Our target is acylphosphatase from Cupriavidus necator: MKKETWRLVAHGRVQGVGYRAACADAADDLELGGWVRNRLDGTVEVMAHGTVRQLEALQAWMEQGPPAAQVTLVEVGPGEGEFAGFEFRPTI

Our starting binder is an antibody Fv: VH: QVQLVQSGAEVKKPGASVKVSCKAFGYTFTSYAMHWVRQAPGQGLEWVGWIVPDSGSTNYAQKFQGRVTMTRDTSISTAYMELSRLRSDDTAVYYCARYSNRRNALDIWGQGTMVTVSS VL: DIQMTQSPSSVSASVGDRVTIACRASESVSRFLNWYQQRPGKAPQLLIYAADRLESGVPSRFSGSGSGTDFTLTINSLQPEDFATYYCQQTFSSPKTFGGGTKLEIK

Folding the sequences together gives this model.
Amino acid sequence: MKKETWRLVAHGRVQGVGYRAACADAADDLELGGWVRNRLDGTVEVMAHGTVRQLEALQAWMEQGPPAAQVTLVEVGPGEGEFAGFEFRPTI
Amino acid sequence: QVQLVQSGAEVKKPGASVKVSCKAFGYTFTSYAMHWVRQAPGQGLEWVGWIVPDSGSTNYAQKFQGRVTMTRDTSISTAYMELSRLRSDDTAVYYCARYSNRRNALDIWGQGTMVTVSS
Amino acid sequence: DIQMTQSPSSVSASVGDRVTIACRASESVSRFLNWYQQRPGKAPQLLIYAADRLESGVPSRFSGSGSGTDFTLTINSLQPEDFATYYCQQTFSSPKTFGGGTKLEIK
Repeated sequence: MKKETWRLVAHGRVQGVGYRAACADAADDLELGGWVRNRLDGTVEVMAHGTVRQLEALQAWMEQGPPAAQVTLVEVGPGEGEFAGFEFRPTI
Repeated sequence: QVQLVQSGAEVKKPGASVKVSCKAFGYTFTSYAMHWVRQAPGQGLEWVGWIVPDSGSTNYAQKFQGRVTMTRDTSISTAYMELSRLRSDDTAVYYCARYSNRRNALDIWGQGTMVTVSS
Repeated sequence: DIQMTQSPSSVSASVGDRVTIACRASESVSRFLNWYQQRPGKAPQLLIYAADRLESGVPSRFSGSGSGTDFTLTINSLQPEDFATYYCQQTFSSPKTFGGGTKLEIK
């Protein structure tokens, strides 16, 4: 199966609601590689590597987020890198 | 019923500015990004940019960077696009269109606003 | 910027014909390719999203295919209301560029 890397950015009330931890769990369940971080502009940024089917599933999860989140937009675009596991990255 | 209703046609001179409004009905305005797309007479569609109504975050095509400003008023569910330093080649119909995350597509379009720039 | 090239720029066809319209991206847009129909004097309307998904209310005679860089819109058994201009758009990378359009005219 051909793999790609996507960059996904969640907007809305997405910080301080357990989003990164829940996102990492979802990515692990989908067997995706990559990382998640908060951004100083209030968004949550994800780099994800996997099949299109796996990536679409992560995007669908991200549009809902954890119960406390209020997600208004998940922006999808090209990403960079290949990753075996899924990790947290520092806020920038 | 979901719809986008835009402000009326405008006639401007070169060097002026125009501000087009787009009022949303029948859906939660802050749950969808708003894109702006223009179409010169007899020509194709050209993407201008988007705004996230909740945060006010914007993204503009480089061609318009420095001349376009997208804003919104969430209390009246209205998005705005302002284009400054107008030239004759800015003559076009300007559309607002709702961006559906689920589709990654523009699923609802306004009726369009004709902006004519002539001396 | 990702350039979207549509072909043909126009096509003349009869009611009942099958028409195929191509859209090529200068680099991969994955499945983030949409098709819009624009009738004269009207706003565009979404037909197909994610390369091959029909929007609600779109007749099944419309279909889309492709991924990556090469995409196709097919209209089976043209009807009088299908004579319009068709645009592809990628939404993978900003700017979210459109193809140049394909005008479908009645023969």

The site combines strand residues E4, W6, H11 and T72 through P78 with helix residues V52, E56, Q59 and E63. Target residues carry no prefix, while H: and L: mark the heavy and light chains, each numbered sequentially. The heavy chain gathers around L73, and the light chain covers W6 and V76 through P78, with polar links to E4 and E56. Every structure and outcome here is computed, and none is a laboratory measurement.

We begin in CDR-H3 with H:R102G, replacing an arginine that only grazes E63. The mutation is predicted to be slightly beneficial and becomes the baseline, the design we build on. Glycine also grazes E63, but H:N101 gains a hydrogen bond to the V74 backbone and L:F92 now rests against V76. A more flexible loop may let the neighbors settle.

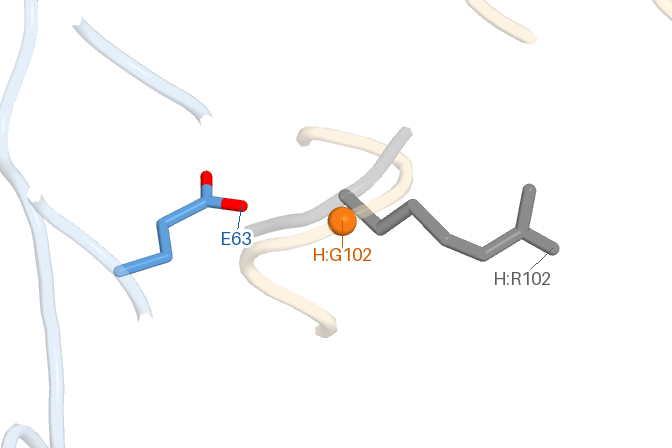
H:R102G beside E63, with the old side chain in gray, the new one in orange and target residues in blue. In every panel, a dashed line is a polar contact in that particular model; the text follows the consensus of the predictions, so the two can differ.

Next is H:V52L in CDR-H2, where valine leans on L73. This ranks slightly better, and we keep it. Leucine holds L73 and also reaches the target histidine H11. That longer hydrophobic reach probably outweighs the loss of the H:N101 hydrogen bond to the T72 backbone and of L:S93 packing against P78.

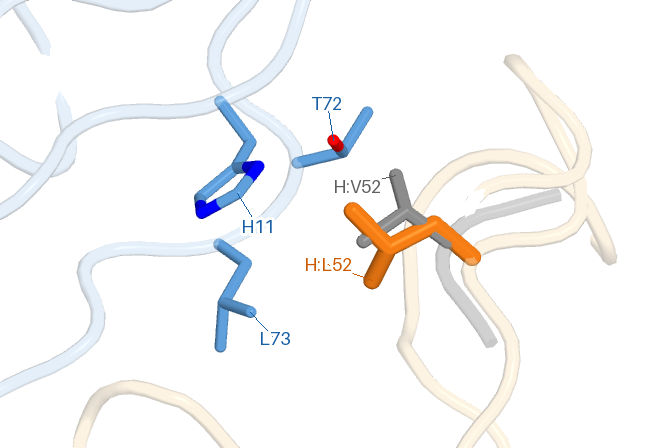
H:V52L with target residues H11, T72 and L73.

Now consider H:A33Y+L:R53K. The CDR-H1 alanine just brushes T72, while the CDR-L2 arginine forms a salt bridge with E56. The pair is predicted to be deleterious, so the baseline stands. Tyrosine meets L73 and hydrogen bonds to E75, but H:W50 and H:L52 lose L73, H:D54 loses T72, and the lysine finds no lasting partner. Crowding, the missing salt bridge or both could be responsible.

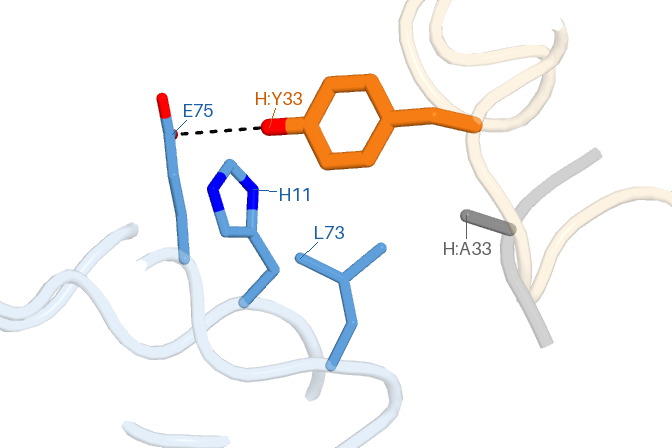
H:A33Y with target residues H11, L73 and E75.

Back in CDR-H3, we have H:N101T+H:N104Q. H:N101 lies against E63, L73 and V74 and bonds to the V74 backbone, and H:N104 hydrogen bonds to Q59. The result ranks slightly better and becomes the baseline. Threonine preserves the asparagine's contacts, while the longer glutamine trades Q59 for the V74 backbone. Together they may grip the strand more securely, though this step cannot divide the credit.

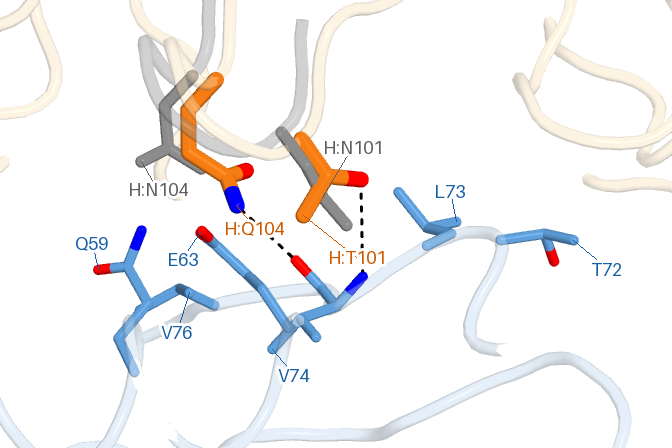
H:N101T+H:N104Q among Q59, E63, L73 and V74.

The next step is H:T101N+H:G102L, changing that threonine at E63, L73 and V74, and the glycine skimming E63. The prediction is neutral, and neither mutation is kept. Asparagine hydrogen bonds to Q59, E63 and the backbones of T72 and V74, while leucine hardly engages Q59 and E63. Extra hydrogen bonds need not pay, perhaps because polar groups must shed water to form them.

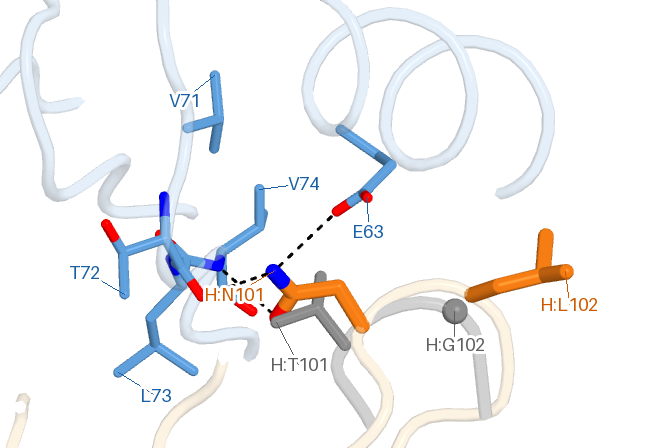
H:T101N+H:G102L near E63 and V71 through V74.

Over in CDR-L3, L:F92W enlarges a ring that covers W6, V76, G77 and P78. We expect a slightly weaker binder, so phenylalanine stays. Tryptophan covers the same residues, and the contacts leave the small drop unexplained.

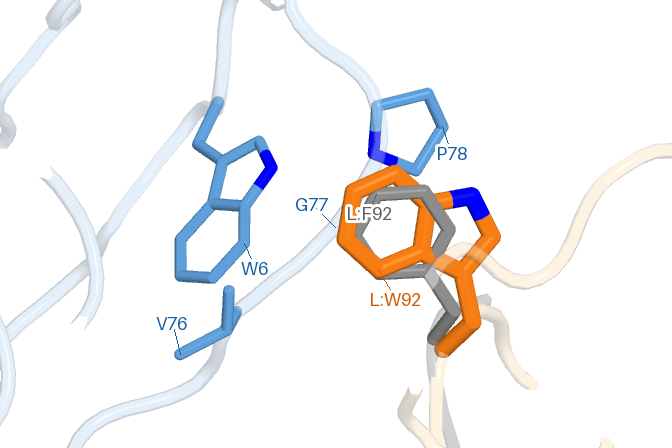
L:F92W with W6, V76, G77 and P78.

Then comes H:T101N+L:S30T. The threonine sits against E63, L73 and V74, and the CDR-L1 serine hydrogen bonds to E4. This design ranks far worse and is set aside. Its position on the target cannot be predicted reliably, so we have no new contacts to interpret.

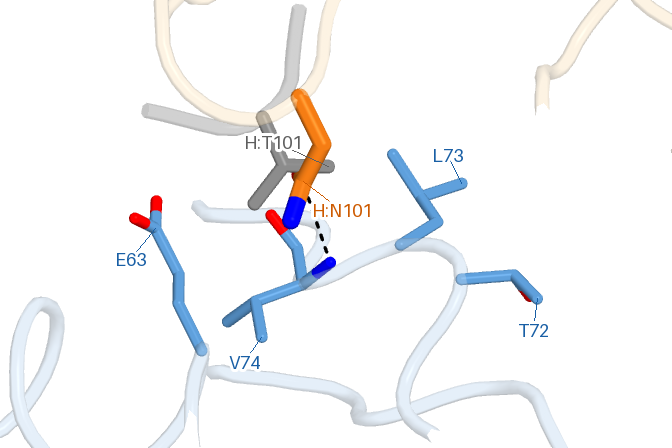
H:T101N with E63, T72, L73 and V74.

With H:T101G, we remove the side chain that contacts E63, L73 and V74 and bonds to the V74 backbone. The mutation is predicted to be strongly deleterious, and we drop it. Glycine only skims Q59 and E63. New packing by H:Q104, L:S30 and L:R31 apparently cannot replace the lost hold on the strand, and consecutive glycines may also leave the loop too mobile.

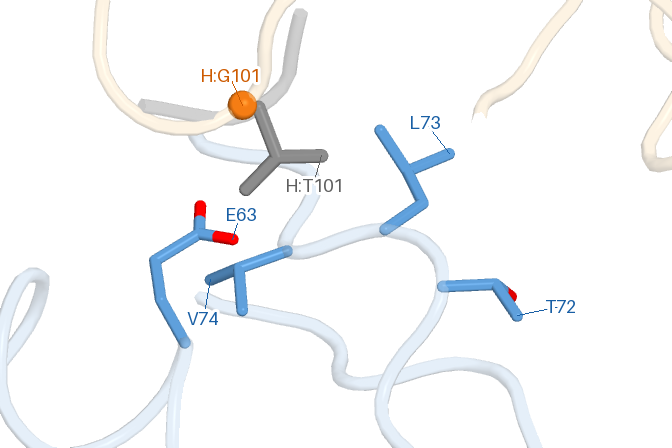
H:T101G with E63, T72, L73 and V74.

What about H:T101N alone, starting from those same threonine contacts? It ranks worse, so threonine remains. Asparagine retains the contacts and adds a hydrogen bond to E63, but H:W50 loses L73. Threonine's compact, branched shape may fit better. Looking back, this suggests that H:G102L offset the cost of asparagine, whereas L:S30T compounded it.

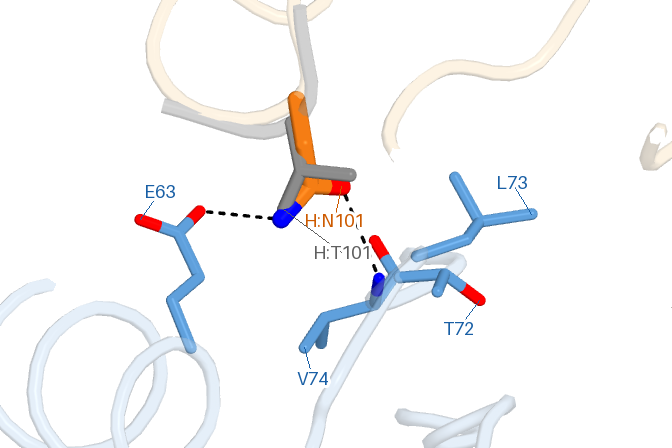
H:T101N beside E63 and T72 through V74.

In CDR-L1, L:R31Y replaces an arginine that forms a salt bridge with E56. The variant is expected to be a weaker binder and is not kept. Tyrosine lies against W6, V52 and E56 and hydrogen bonds to E56 and Q59, yet the charge pairing disappears, as does the H:T101 bond to the V74 backbone. Those interactions seem to be worth more than the broader contact.

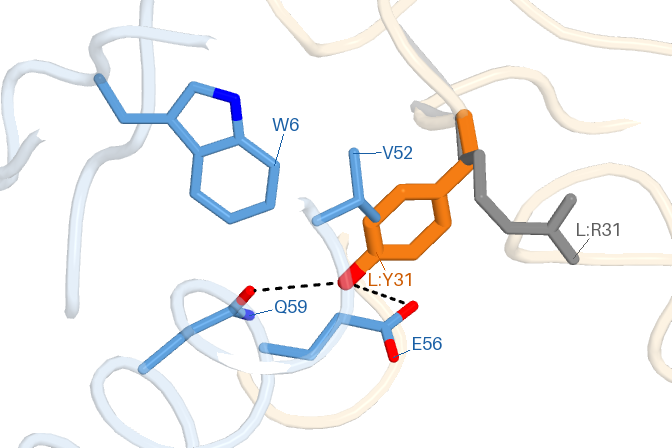
L:R31Y among W6, V52, E56 and Q59.

We return to CDR-L3 for L:T91V+L:S93G. The threonine brushes V76, and the serine has no consistent target contact. This pair is predicted to be beneficial and joins the baseline. Valine still only brushes V76, and glycine just reaches P78, so direct contacts do not explain the gain. One possibility is a more favorable loop shape around L:F92.

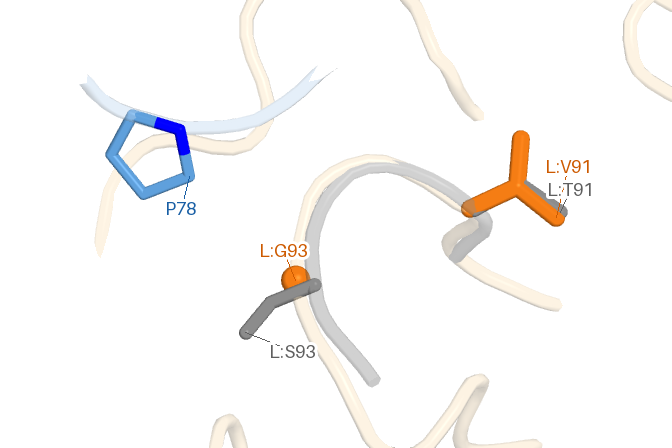
L:T91V+L:S93G near P78.

Now take H:T101I. In the current baseline, threonine packs against E63, L73 and V74, without the backbone hydrogen bond. The ranking is essentially unchanged, and we stay with threonine. Isoleucine keeps that packing and adds V71. Elsewhere, L:G93 gains a backbone hydrogen bond with V76, while L:S30 loses its bond to E4. Threonine and isoleucine both branch at the beta carbon, unlike asparagine and glycine, so shape may matter more than the hydroxyl.

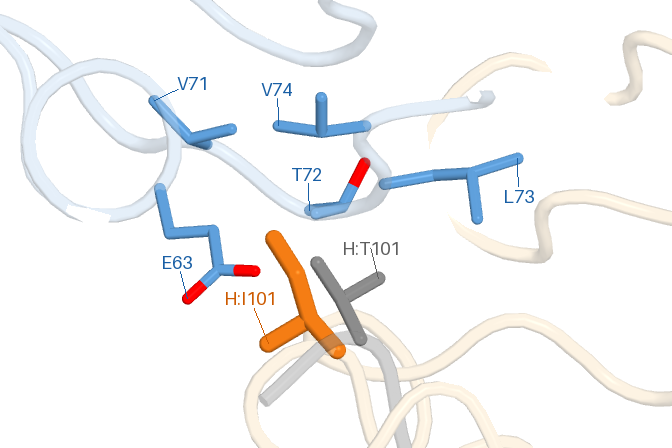
H:T101I with E63 and V71 through V74.

In H:D54S+H:G102V, the CDR-H2 aspartate starts against T72 and the glycine at the fringe of E63. A slight benefit is predicted, and both mutations carry forward. Serine scarcely meets T72, and valine only grazes Q59 and E63. However, H:T101 and H:Q104 gain hydrogen bonds to E63, although H:T101 gives up packing against V74. The benefit may be indirect, and we cannot assign it to either mutation.

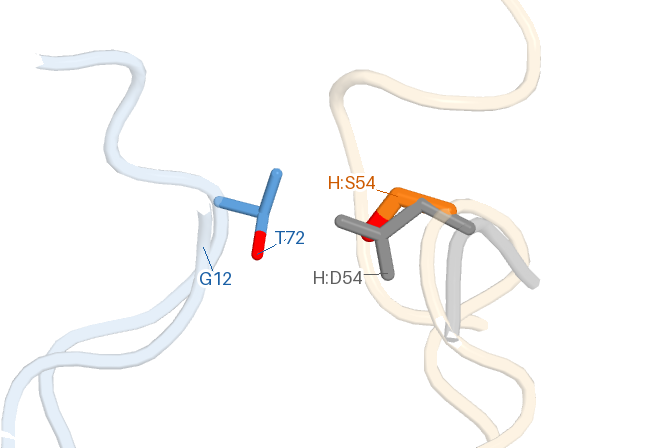
H:D54S with G12 and T72.

We turn to H:Y99F+H:V102G, in CDR-H3. The tyrosine rests on L73, and the valine lightly touches Q59 and E63. This step comes out neutral in the prediction, leaving the baseline in place. Phenylalanine still rests on L73, suggesting that the ring supplies this contact. The hydrogen bonds from H:T101 and H:Q104 to E63 vanish and H:L52 shifts from L73 to T72, while restored H:T101 packing against V74 may compensate.

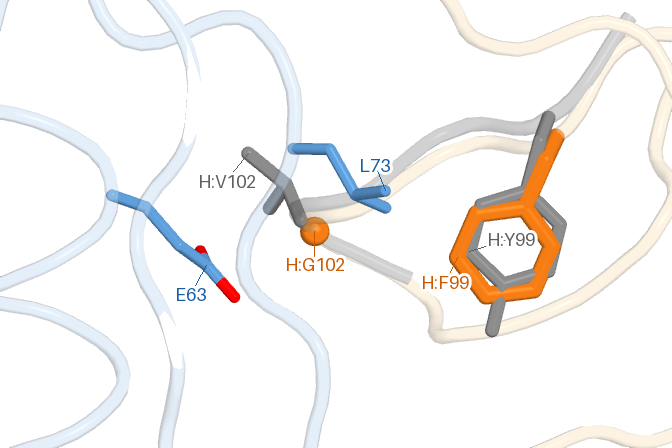
H:Y99F+H:V102G with E63 and L73.

The best design overall therefore carries H:V52L+H:D54S+H:N101T+H:R102V+H:N104Q+L:T91V+L:S93G. It ranks far better than the start, and its interface is predicted with confidence.

Here is its sequence: VH: QVQLVQSGAEVKKPGASVKVSCKAFGYTFTSYAMHWVRQAPGQGLEWVGWILPSSGSTNYAQKFQGRVTMTRDTSISTAYMELSRLRSDDTAVYYCARYSTVRQALDIWGQGTMVTVSS VL: DIQMTQSPSSVSASVGDRVTIACRASESVSRFLNWYQQRPGKAPQLLIYAADRLESGVPSRFSGSGSGTDFTLTINSLQPEDFATYYCQQVFGSPKTFGGGTKLEIK

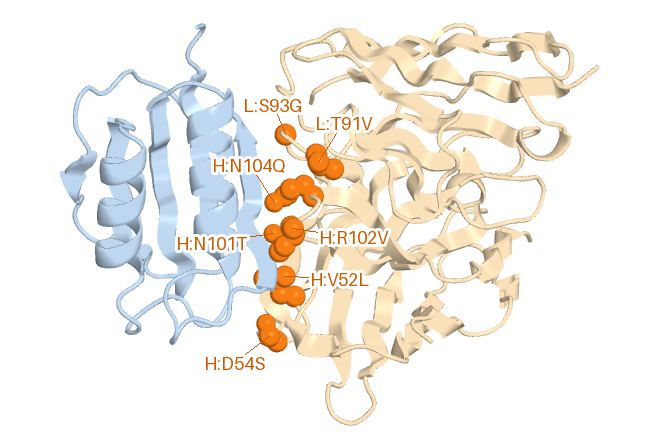
The whole final complex, with the target in pale blue, the binder in pale orange and side chains that differ from the start as orange spheres.

So what does this target want? The predictions favor hydrophobic cover for L73, from aromatic rings at H:50 and H:99 and a leucine at H:52 that also reaches H11. They favor phenylalanines at L:32 and L:92 over W6 and V76, flanked by serine at L:30 for E4 and arginine at L:31 for E56. At H:101 they prefer a beta-branched residue, threonine or isoleucine, and in the best design H:T101 and H:Q104 both bond to E63 and the V74 backbone. Valine at L:91 with glycine at L:93 is favored despite little direct contact, while H:102 accepts several side chains.

The same predictions argue against glycine or asparagine at H:101, especially asparagine paired with threonine at L:30. They also disfavor tyrosine at H:33 paired with lysine at L:53, trading the L:31 salt bridge for tyrosine and, more mildly, enlarging L:92 to tryptophan.